Designing a minibinder against a Flavobacteriaceae HEAT repeat protein

A tryptophan on one of the target's helices offered a broad aromatic surface, and several side chains of the starting binder gathered around it. The target was a HEAT repeat domain-containing protein from Flavobacteriaceae, possibly just one domain of it, and the binder was a 77-residue miniprotein.

Target sequence: MNWIESTFKNRLKDKLAKLPIESLLVEMTNSNYFFPYNIWKKYFDKNSIESGKWISWVATRQAEKIEDLNYSDRLKKIIENEKTEKNFKSRAYFCLGHLSKNLKNKEIFEYLVNRLEIETEENQETILISITNAIKPIDYNLEPIVSILKNGKLAMKTNAAISLKHSENPKIETELLNSFEYEKNKHLQEMIAVTLRNIGTEKSLPILIEKLKVAKGTDYKYFLKSAIEEIEKREK

Starting binder: MTKKERIRKKQKEKMRELLKKLGIPTSLDPDEVAEFISNYVPPGFTPDEIYEMLDRIEFSPRLFKFVKRVFKRFFGR

Backbone model:
């Protein structure tokens, strides 16, 4: 029974890999199952229809892995078309951000970062989510993200802090440390500490250690300790 | 079953408990879910590190709010 499901899943993956990007966006919204559950449920697992066999799960997991540079201009066209439905525009941003990450492409990355200045908060969040794992060399323009970290609403400040991981510009550590010193919200401080865990140097250690001395809460202490330990491990 | 296999089985059971809290189907392959979570949890957490974090009873649900929101918006039904 598992080999039958695996066979159907692999067929779906092969089909999705051949689709033009516009068709992949449609499949990312497709909540149907990739095999005929209504006919087959008597012959397979009696568990619920929530078995993870829906098309949109598979399609979106594949969208995270796209690597075809030719998709870039097509995705930008969808984003910039005022008639594009909201859910497709959001998924086009999601795809374009992952494409930027997978190709390590500066032009696509900076297109997205520049769009932060003119987008709704929902689309800003999608952009920041989708570029979080991208490596950000020193010559990438991160200023619109830093502006959100400084001046955004709390939820967006949190997204900005996380999205600065893998930043190679040492000014980013300084901006995170400045935010760390005067921001009061504990969740934002936790997210800053986690990003410093990734990009921080010995420069971050005094502030992290000082905050740990007065920290309350097991989770907050855990994130501070984890950041200190990881930075110390890297500096050896 | 080796000691490492016993630990991972226990970690997968804790993963299912996390998925219930996040509204993510518990029938999904836990290794695929760990990979998914590692994409959207803050950096420095590999799938193996996600499993290790779940061994702790005191971990921040705030770390996983972001994962919940991403799943709901792009991966859910």
């Amino acid at each position: 029974m598992n080999w039958i499901e695996s066979t159907f899943k692999n067929r779906l993956k092969d089909k999705l890999a051949k689709l033009p990007i516009e068709s992949l966006l449609v499949e990312m919204t497709n909540s149907n199952y990739f095999f005929p559950y209504n006919i087959w449920k008597k012959y397979f697992d009696k568990n619920s229809i929530e078995s993870g066999k829906w098309i949109s799960w598979v399609a979106t997991r594949q969208a995270e892995k796209i690597e075809d540079l030719n998709y870039s201009d097509r995705l930008k066209k969808i984003i910039e078309n005022e008639k594009t439905e909201k859910n497709f525009k959001s998924r086009a941003y999601f795809c374009l951000g992952h494409l930027s990450k997978n190709l390590k492409n500066k032009e696509i990355f900076e297109y997205l970062v520049n769009r932060l200045e003119i987008e709704t908060e929902e689309n800003q969040e999608t952009i920041l989510i989708s570029i979080t794992n991208a490596i950000k060399p020193i010559d990438y323009n991160l200023e619109p993200i830093v502006s959100i970290l400084k001046n955004g609403k709390l939820a967006m400040k949190t997204n900005a802090a996380i999205s600065l991981k893998h930043s190679e510009n040492p000014k980013i550590e300084t901006e995170l440390l400045n935010s760390f010193e005067y921001e009061k919200n504990k969740h934002l401080q936790e997210m800053i500490a986690v990003t410093l865990r990734n990009i921080g140097t010995e420069k971050s250690l005094p502030i992290l250690i000082e905050k740990l001395k007065v920290a309350k809460g097991t989770d907050y202490k855990y994130f501070l300790k984890s950041a200190i330990e990881e930075i110390e491990k890297r500096e050896k | 079953m080796t000691k490492k296999e016993r630990i991972r089985k226990k970690q997968k059971e804790k993963m299912r408990e996390l998925l219930k809290k996040l509204g993510i189907p518990t029938s999904l392959d836990p290794d695929e879910v760990a990979e998914f979570i590692s994409n959207y949890v803050p950096p420095g957490f590999t799938p193996d590190e996600i499993y290790e974090m779940l061994d702790r009873i005191e971990f921040s649900p705030r770390l996983f709010k972001f994962v919940k929101r991403v799943f709901k918006r792009f991966f859910g039904r």

Every structure and binding outcome here came from computation, with nothing measured. Each mutant was compared with the parent sequence, meaning the best design up to that point.

1. The first mutant had lysine in place of Tyr40, a residue of binder helix 2 that hydrogen-bonded to target Glu64 and His98 and lay against Phe94 and Ile129. Checked in silico, it looked like a major downgrade. No reliable bound structure emerged, which suggested that this parent depended on the ring's packing.

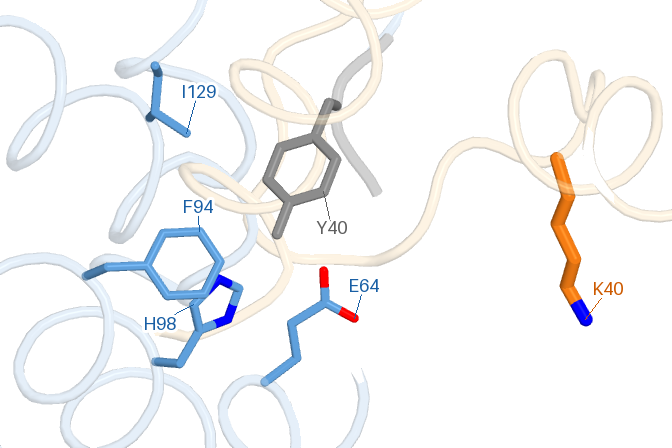
Lysine in place of Tyr40, overlaid on the earlier pose near target Glu64, Phe94, His98 and Ile129, with the old side chain gray, the new one orange and target residues blue. These views use one predicted model apiece and draw its polar contacts as dashes; the text follows the consensus of the predictions, so the two can differ.

2. This mutant put alanine in place of Pro25, lysine in place of Glu35 and glutamine in place of Glu49. The loop proline had rested on target Trp54, Glu35 had formed a salt bridge with Arg61, and Glu49 had grazed Arg197. Our calculations indicated that the set strongly disfavored complex formation, and the binder could not be placed with confidence. Lysine facing Arg61 may have been repelled, but no mutation could be blamed individually.

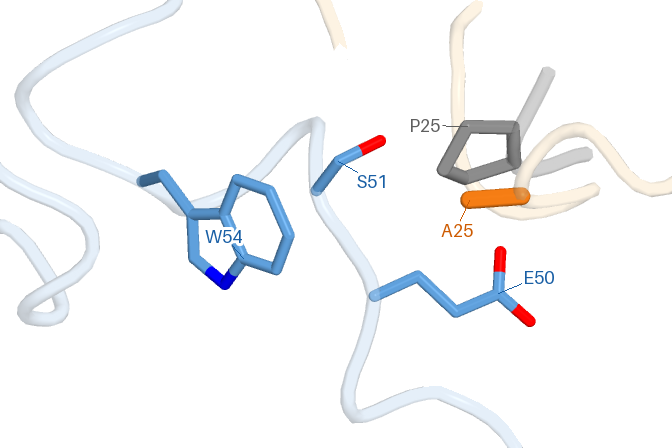
Alanine in place of Pro25, with target Glu50, Ser51 and Trp54.

3. Next came serine in place of Arg62, which reached from binder helix 4 to touch target His187 and pair with Glu190. With serine there, predicted binding was far weaker than for the parent sequence. The model found no dependable arrangement, perhaps because this version of the interface needed the salt bridge.

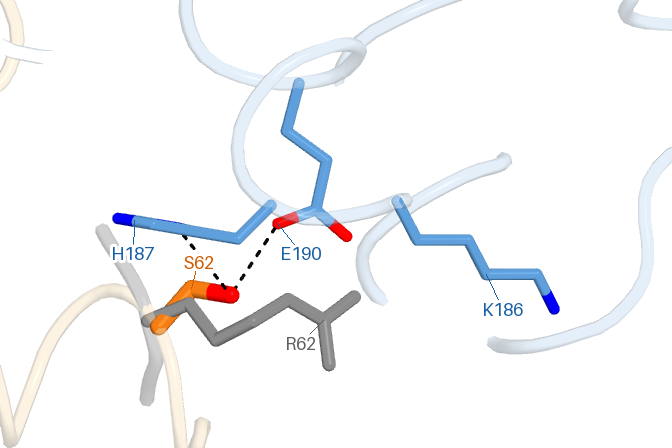
Serine in place of Arg62, with target Lys186, His187 and Glu190.

4. Arginine went in place of Phe66, a helix 4 residue that leaned on target Ile129. In silico, this looked like an upgrade. The arginine hydrogen-bonded to target Asn159 and packed against Ile162, while binder Phe45 picked up Val194. A long side chain with a polar tip probably suited this mixed surface better than a ring. The mutant became the parent sequence.

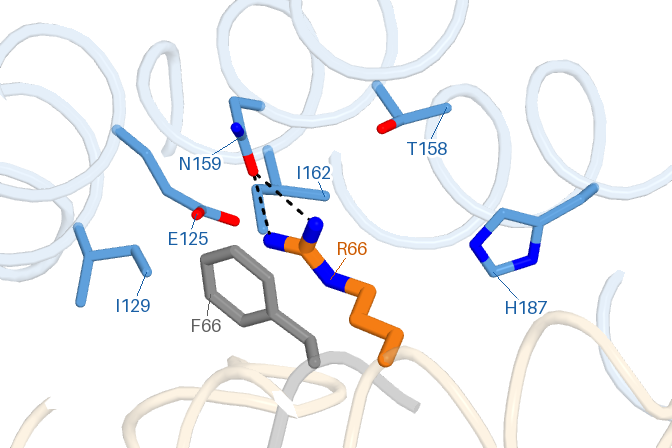
Arginine in place of Phe66, with target Glu125, Ile129, Thr158, Asn159, Ile162 and His187.

5. This mutant carried arginine in place of Glu58, tryptophan in place of Phe71 and glutamate in place of Phe75. Glu58 had only brushed target Asp219, whereas Phe71 had covered Trp54 and Trp57, and Phe75 had contacted Trp57, Thr60 and Arg61. The calculations indicated that the combination heavily disfavored binding, and gave no trustworthy complex. Extra bulk and a charge beside the target's tryptophans were plausible causes, though neither was tested alone.

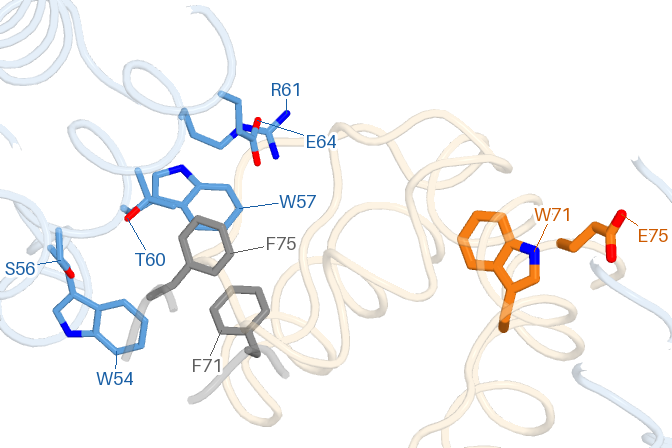
Glutamate in place of Phe75 and tryptophan in place of Phe71, overlaid on the earlier pose near target Trp54, Ser56, Trp57, Thr60, Arg61 and Glu64.

6. Lysine in place of Tyr40 was tried again, now alongside Arg66. The tyrosine had still been contacting target Glu64, Phe94, His98 and Ile129. With lysine present, modelled binding was much weaker than for the parent sequence. The binding geometry was again uncertain, so Arg66 alone apparently could not make up for the ring.

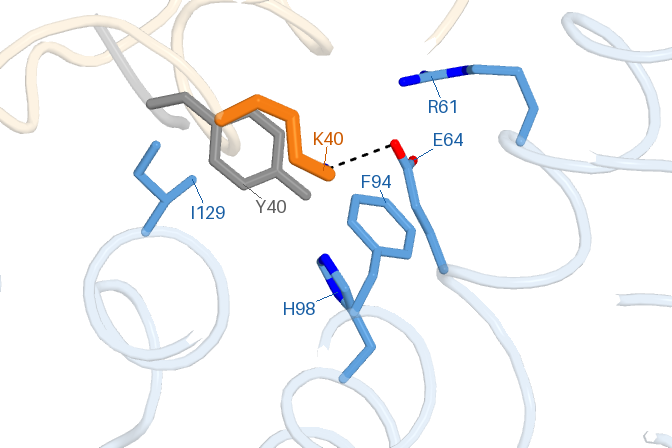
Lysine in place of Tyr40, with target Arg61, Glu64, Phe94, His98 and Ile129.

7. Here leucine stood in place of Arg73, which formed a salt bridge from helix 4 to target Glu125 and a backbone hydrogen bond to Arg91. The computational check pointed to a downgrade. Leucine kept the backbone bond and met Phe94, but the salt bridge disappeared and binder Phe74 and Phe75 lost contacts with target Thr60. In this parent, the new packing seemingly did not cover those losses.

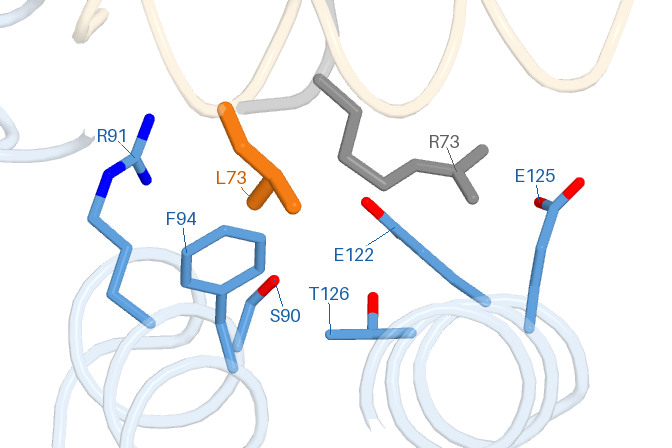
Leucine in place of Arg73, with target Ser90, Arg91, Phe94, Glu122, Glu125 and Thr126.

8. This mutant combined phenylalanine in place of Pro42, serine in place of Arg62 and leucine in place of Arg73. The loop proline had sat against target Met191, Val194 and Phe223, Arg62 against His187, and Arg73 by Glu125 and Arg91. Our calculations indicated that the trio favored complex formation, and it became the parent sequence. Phe42 packed on Met191 and Phe223, Ser62 stayed against His187, and Leu73 settled on Ile129. An aromatic ring may have suited that hydrophobic patch, but Phe42 was never tested alone, so the credit belonged to the combination. Notably, Arg62 had already lost its Glu190 salt bridge in the parent, which may have made serine cheaper than in mutant 3.

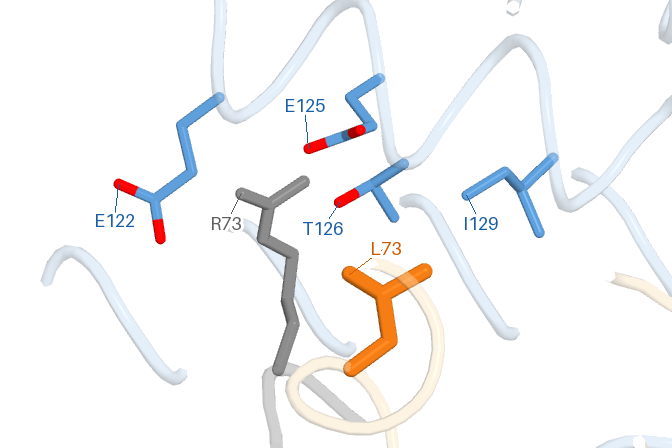
Leucine in place of Arg73, with target Glu122, Glu125, Thr126 and Ile129.

9. Aspartate went in place of Glu32, the helix 2 partner in a salt bridge with target Lys9. Predicted binding was about the same as for the parent sequence, which was kept. The shorter acid hardly reached Lys9, suggesting that this bridge contributed little.

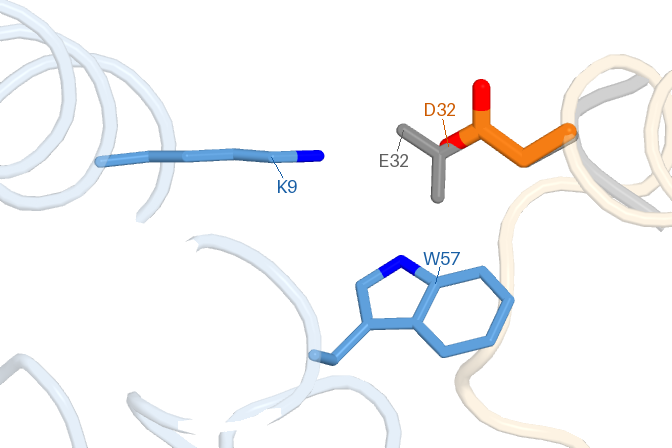
Aspartate in place of Glu32, with target Lys9 and Trp57.

10. Threonine in place of Val70 added a hydroxyl where helix 4 touched target Ile129. In silico it looked like a wash, and valine stayed. Threonine made only glancing contact with Ile129. Its similar shape, and the other binder residues already covering that isoleucine, may have softened the change.

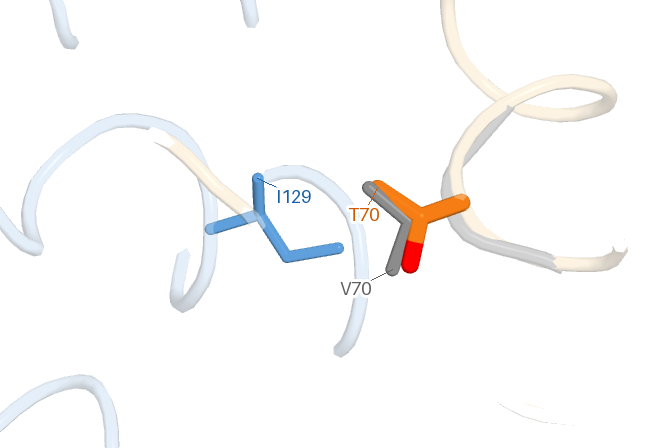
Threonine in place of Val70, with target Ile129.

11. Isoleucine went in place of Tyr40, which still hydrogen-bonded to target Glu64 and His98 and touched Ile129, though no longer Phe94. The calculations indicated that this disfavored binding. Isoleucine scarcely reached His98 or Ile129 and made neither hydrogen bond. A short, purely hydrophobic side chain seemed a poor match for these polar partners.

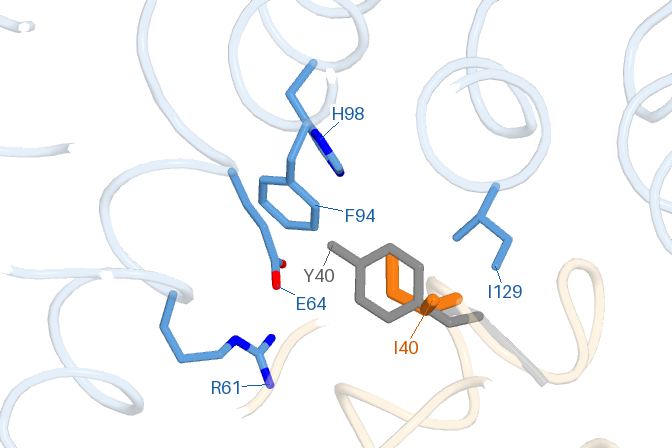
Isoleucine in place of Tyr40, with target Arg61, Glu64, Phe94, His98 and Ile129.

12. This mutant had glutamine in place of Glu58, a loop residue that lay against target Thr218 and hydrogen-bonded through its backbone to Asp219. Expected binding was roughly unchanged, so the parent sequence stood. Glutamine preserved both contacts, which implied that the charge mattered little.

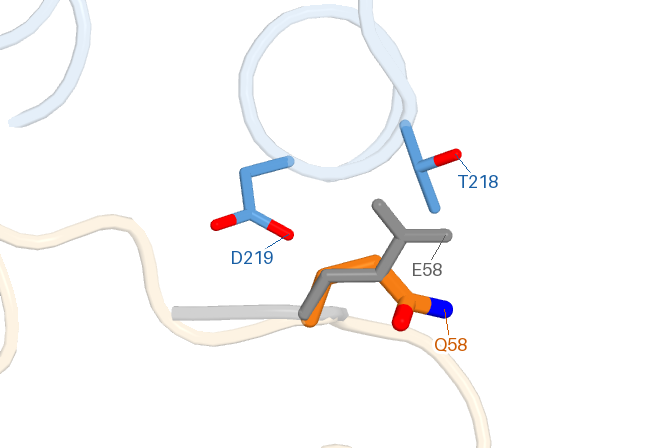
Glutamine in place of Glu58, with target Thr218 and Asp219.

13. Lysine in place of Tyr40 returned, this time in the parent carrying Phe42, Ser62, Arg66 and Leu73. The tyrosine's partners were target Glu64, His98 and Ile129. Checked in silico, the mutant looked like an upgrade, and it became the parent sequence. Lysine formed a salt bridge with Glu64 and kept a hydrogen bond to His98, neither of which isoleucine could offer. Why the same mutation had fared so badly before was not settled by the contacts. Possibly the ring became dispensable once it had left Phe94 and Leu73 was helping to cover Ile129.

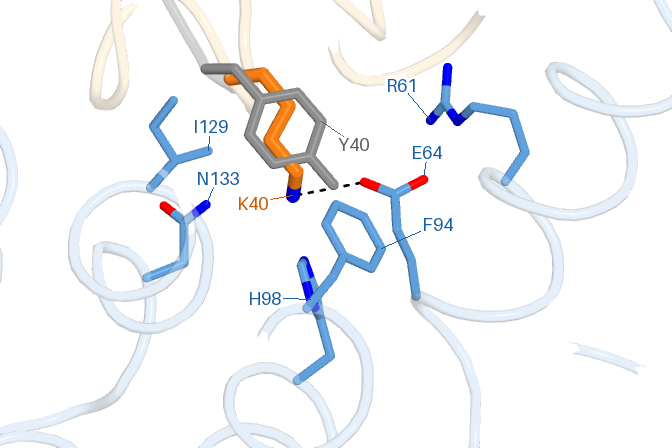
Lysine in place of Tyr40, with target Arg61, Glu64, Phe94, His98, Ile129 and Asn133.

14. Glutamine went in place of Arg66, which hydrogen-bonded to target Asn159 and ran along His187 and Met191. Our calculations indicated that this strongly disfavored complex formation. Glutamine hydrogen-bonded to His187 but gave up Asn159 and the packing, and binder Phe42 lost touch with target Phe223. Polarity alone seemed insufficient, and arginine's reach probably mattered.

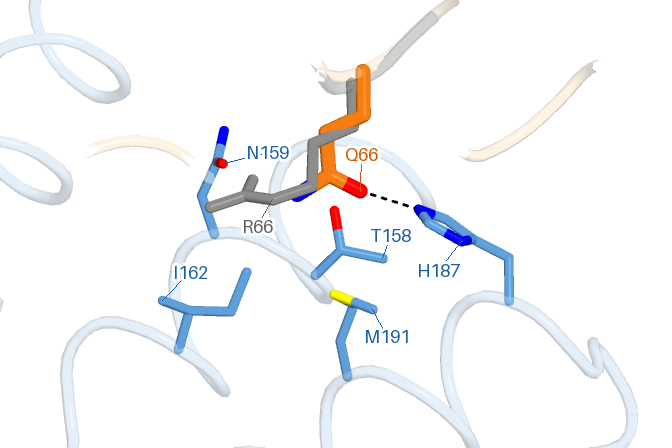
Glutamine in place of Arg66, with target Thr158, Asn159, Ile162, His187 and Met191.

15. This mutant had alanine in place of Leu28, methionine in place of Leu63 and histidine in place of Phe75. Leu28 had contacted target Trp54 and Trp57, Leu63 had contacted His187 and Phe223, and Phe75 had rested on Trp57. With all three present, predicted binding was far weaker than for the parent sequence. Methionine added Glu190 and Met191 to its contacts and histidine stayed on Trp57, but alanine lost Trp54, and binder Glu35 lost its bridge to Arg61. Thinner hydrophobic cover over the tryptophans was one possible cause, though the mutations were not separated.

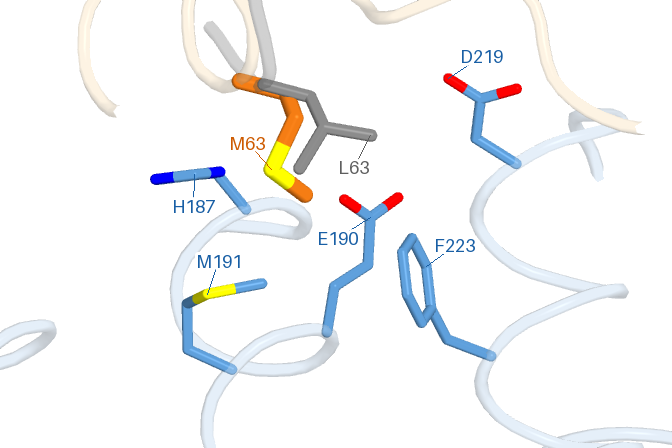
Methionine in place of Leu63, with target His187, Glu190, Met191, Asp219 and Phe223.

The best design overall was mutant 13, carrying Lys40, Phe42, Ser62, Arg66 and Leu73. Its interface was modelled with confidence, and its predicted binding was far better than that of the starting binder.

Final binder: MTKKERIRKKQKEKMRELLKKLGIPTSLDPDEVAEFISNKVFPGFTPDEIYEMLDRIEFSPSLFKRVKRVFKLFFGR

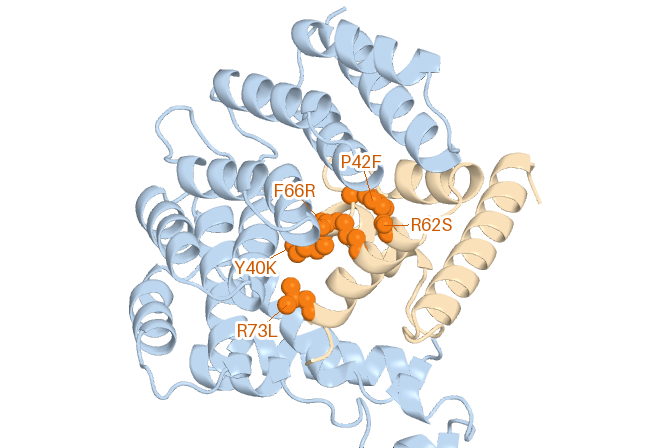
The whole final complex, with the target pale blue, the binder pale orange and the side chains that differ from the start shown as orange spheres.

For this target, the predictions favored hydrophobic cover on two patches. Binder Leu28, Phe36, Phe71, Phe74 and Phe75 surrounded target Trp57, while Phe42, Phe45, Met53 and Leu63 gathered around target Phe223. Between the patches, the models preferred long side chains with polar tips: arginine at binder position 66, reaching target Asn159, and lysine at position 40, meeting Glu64 and His98. That lysine helped only after Phe42, Ser62 and Leu73 had arrived together, and tyrosine was preferred until then. Binder positions 32, 58 and 70 tolerated conservative swaps.

The predictions argued against glutamine at position 66, isoleucine at position 40, and serine at 62 or leucine at 73 introduced alone. They also disfavored every combination that altered the residues covering the target's tryptophans, although those mutations were never isolated.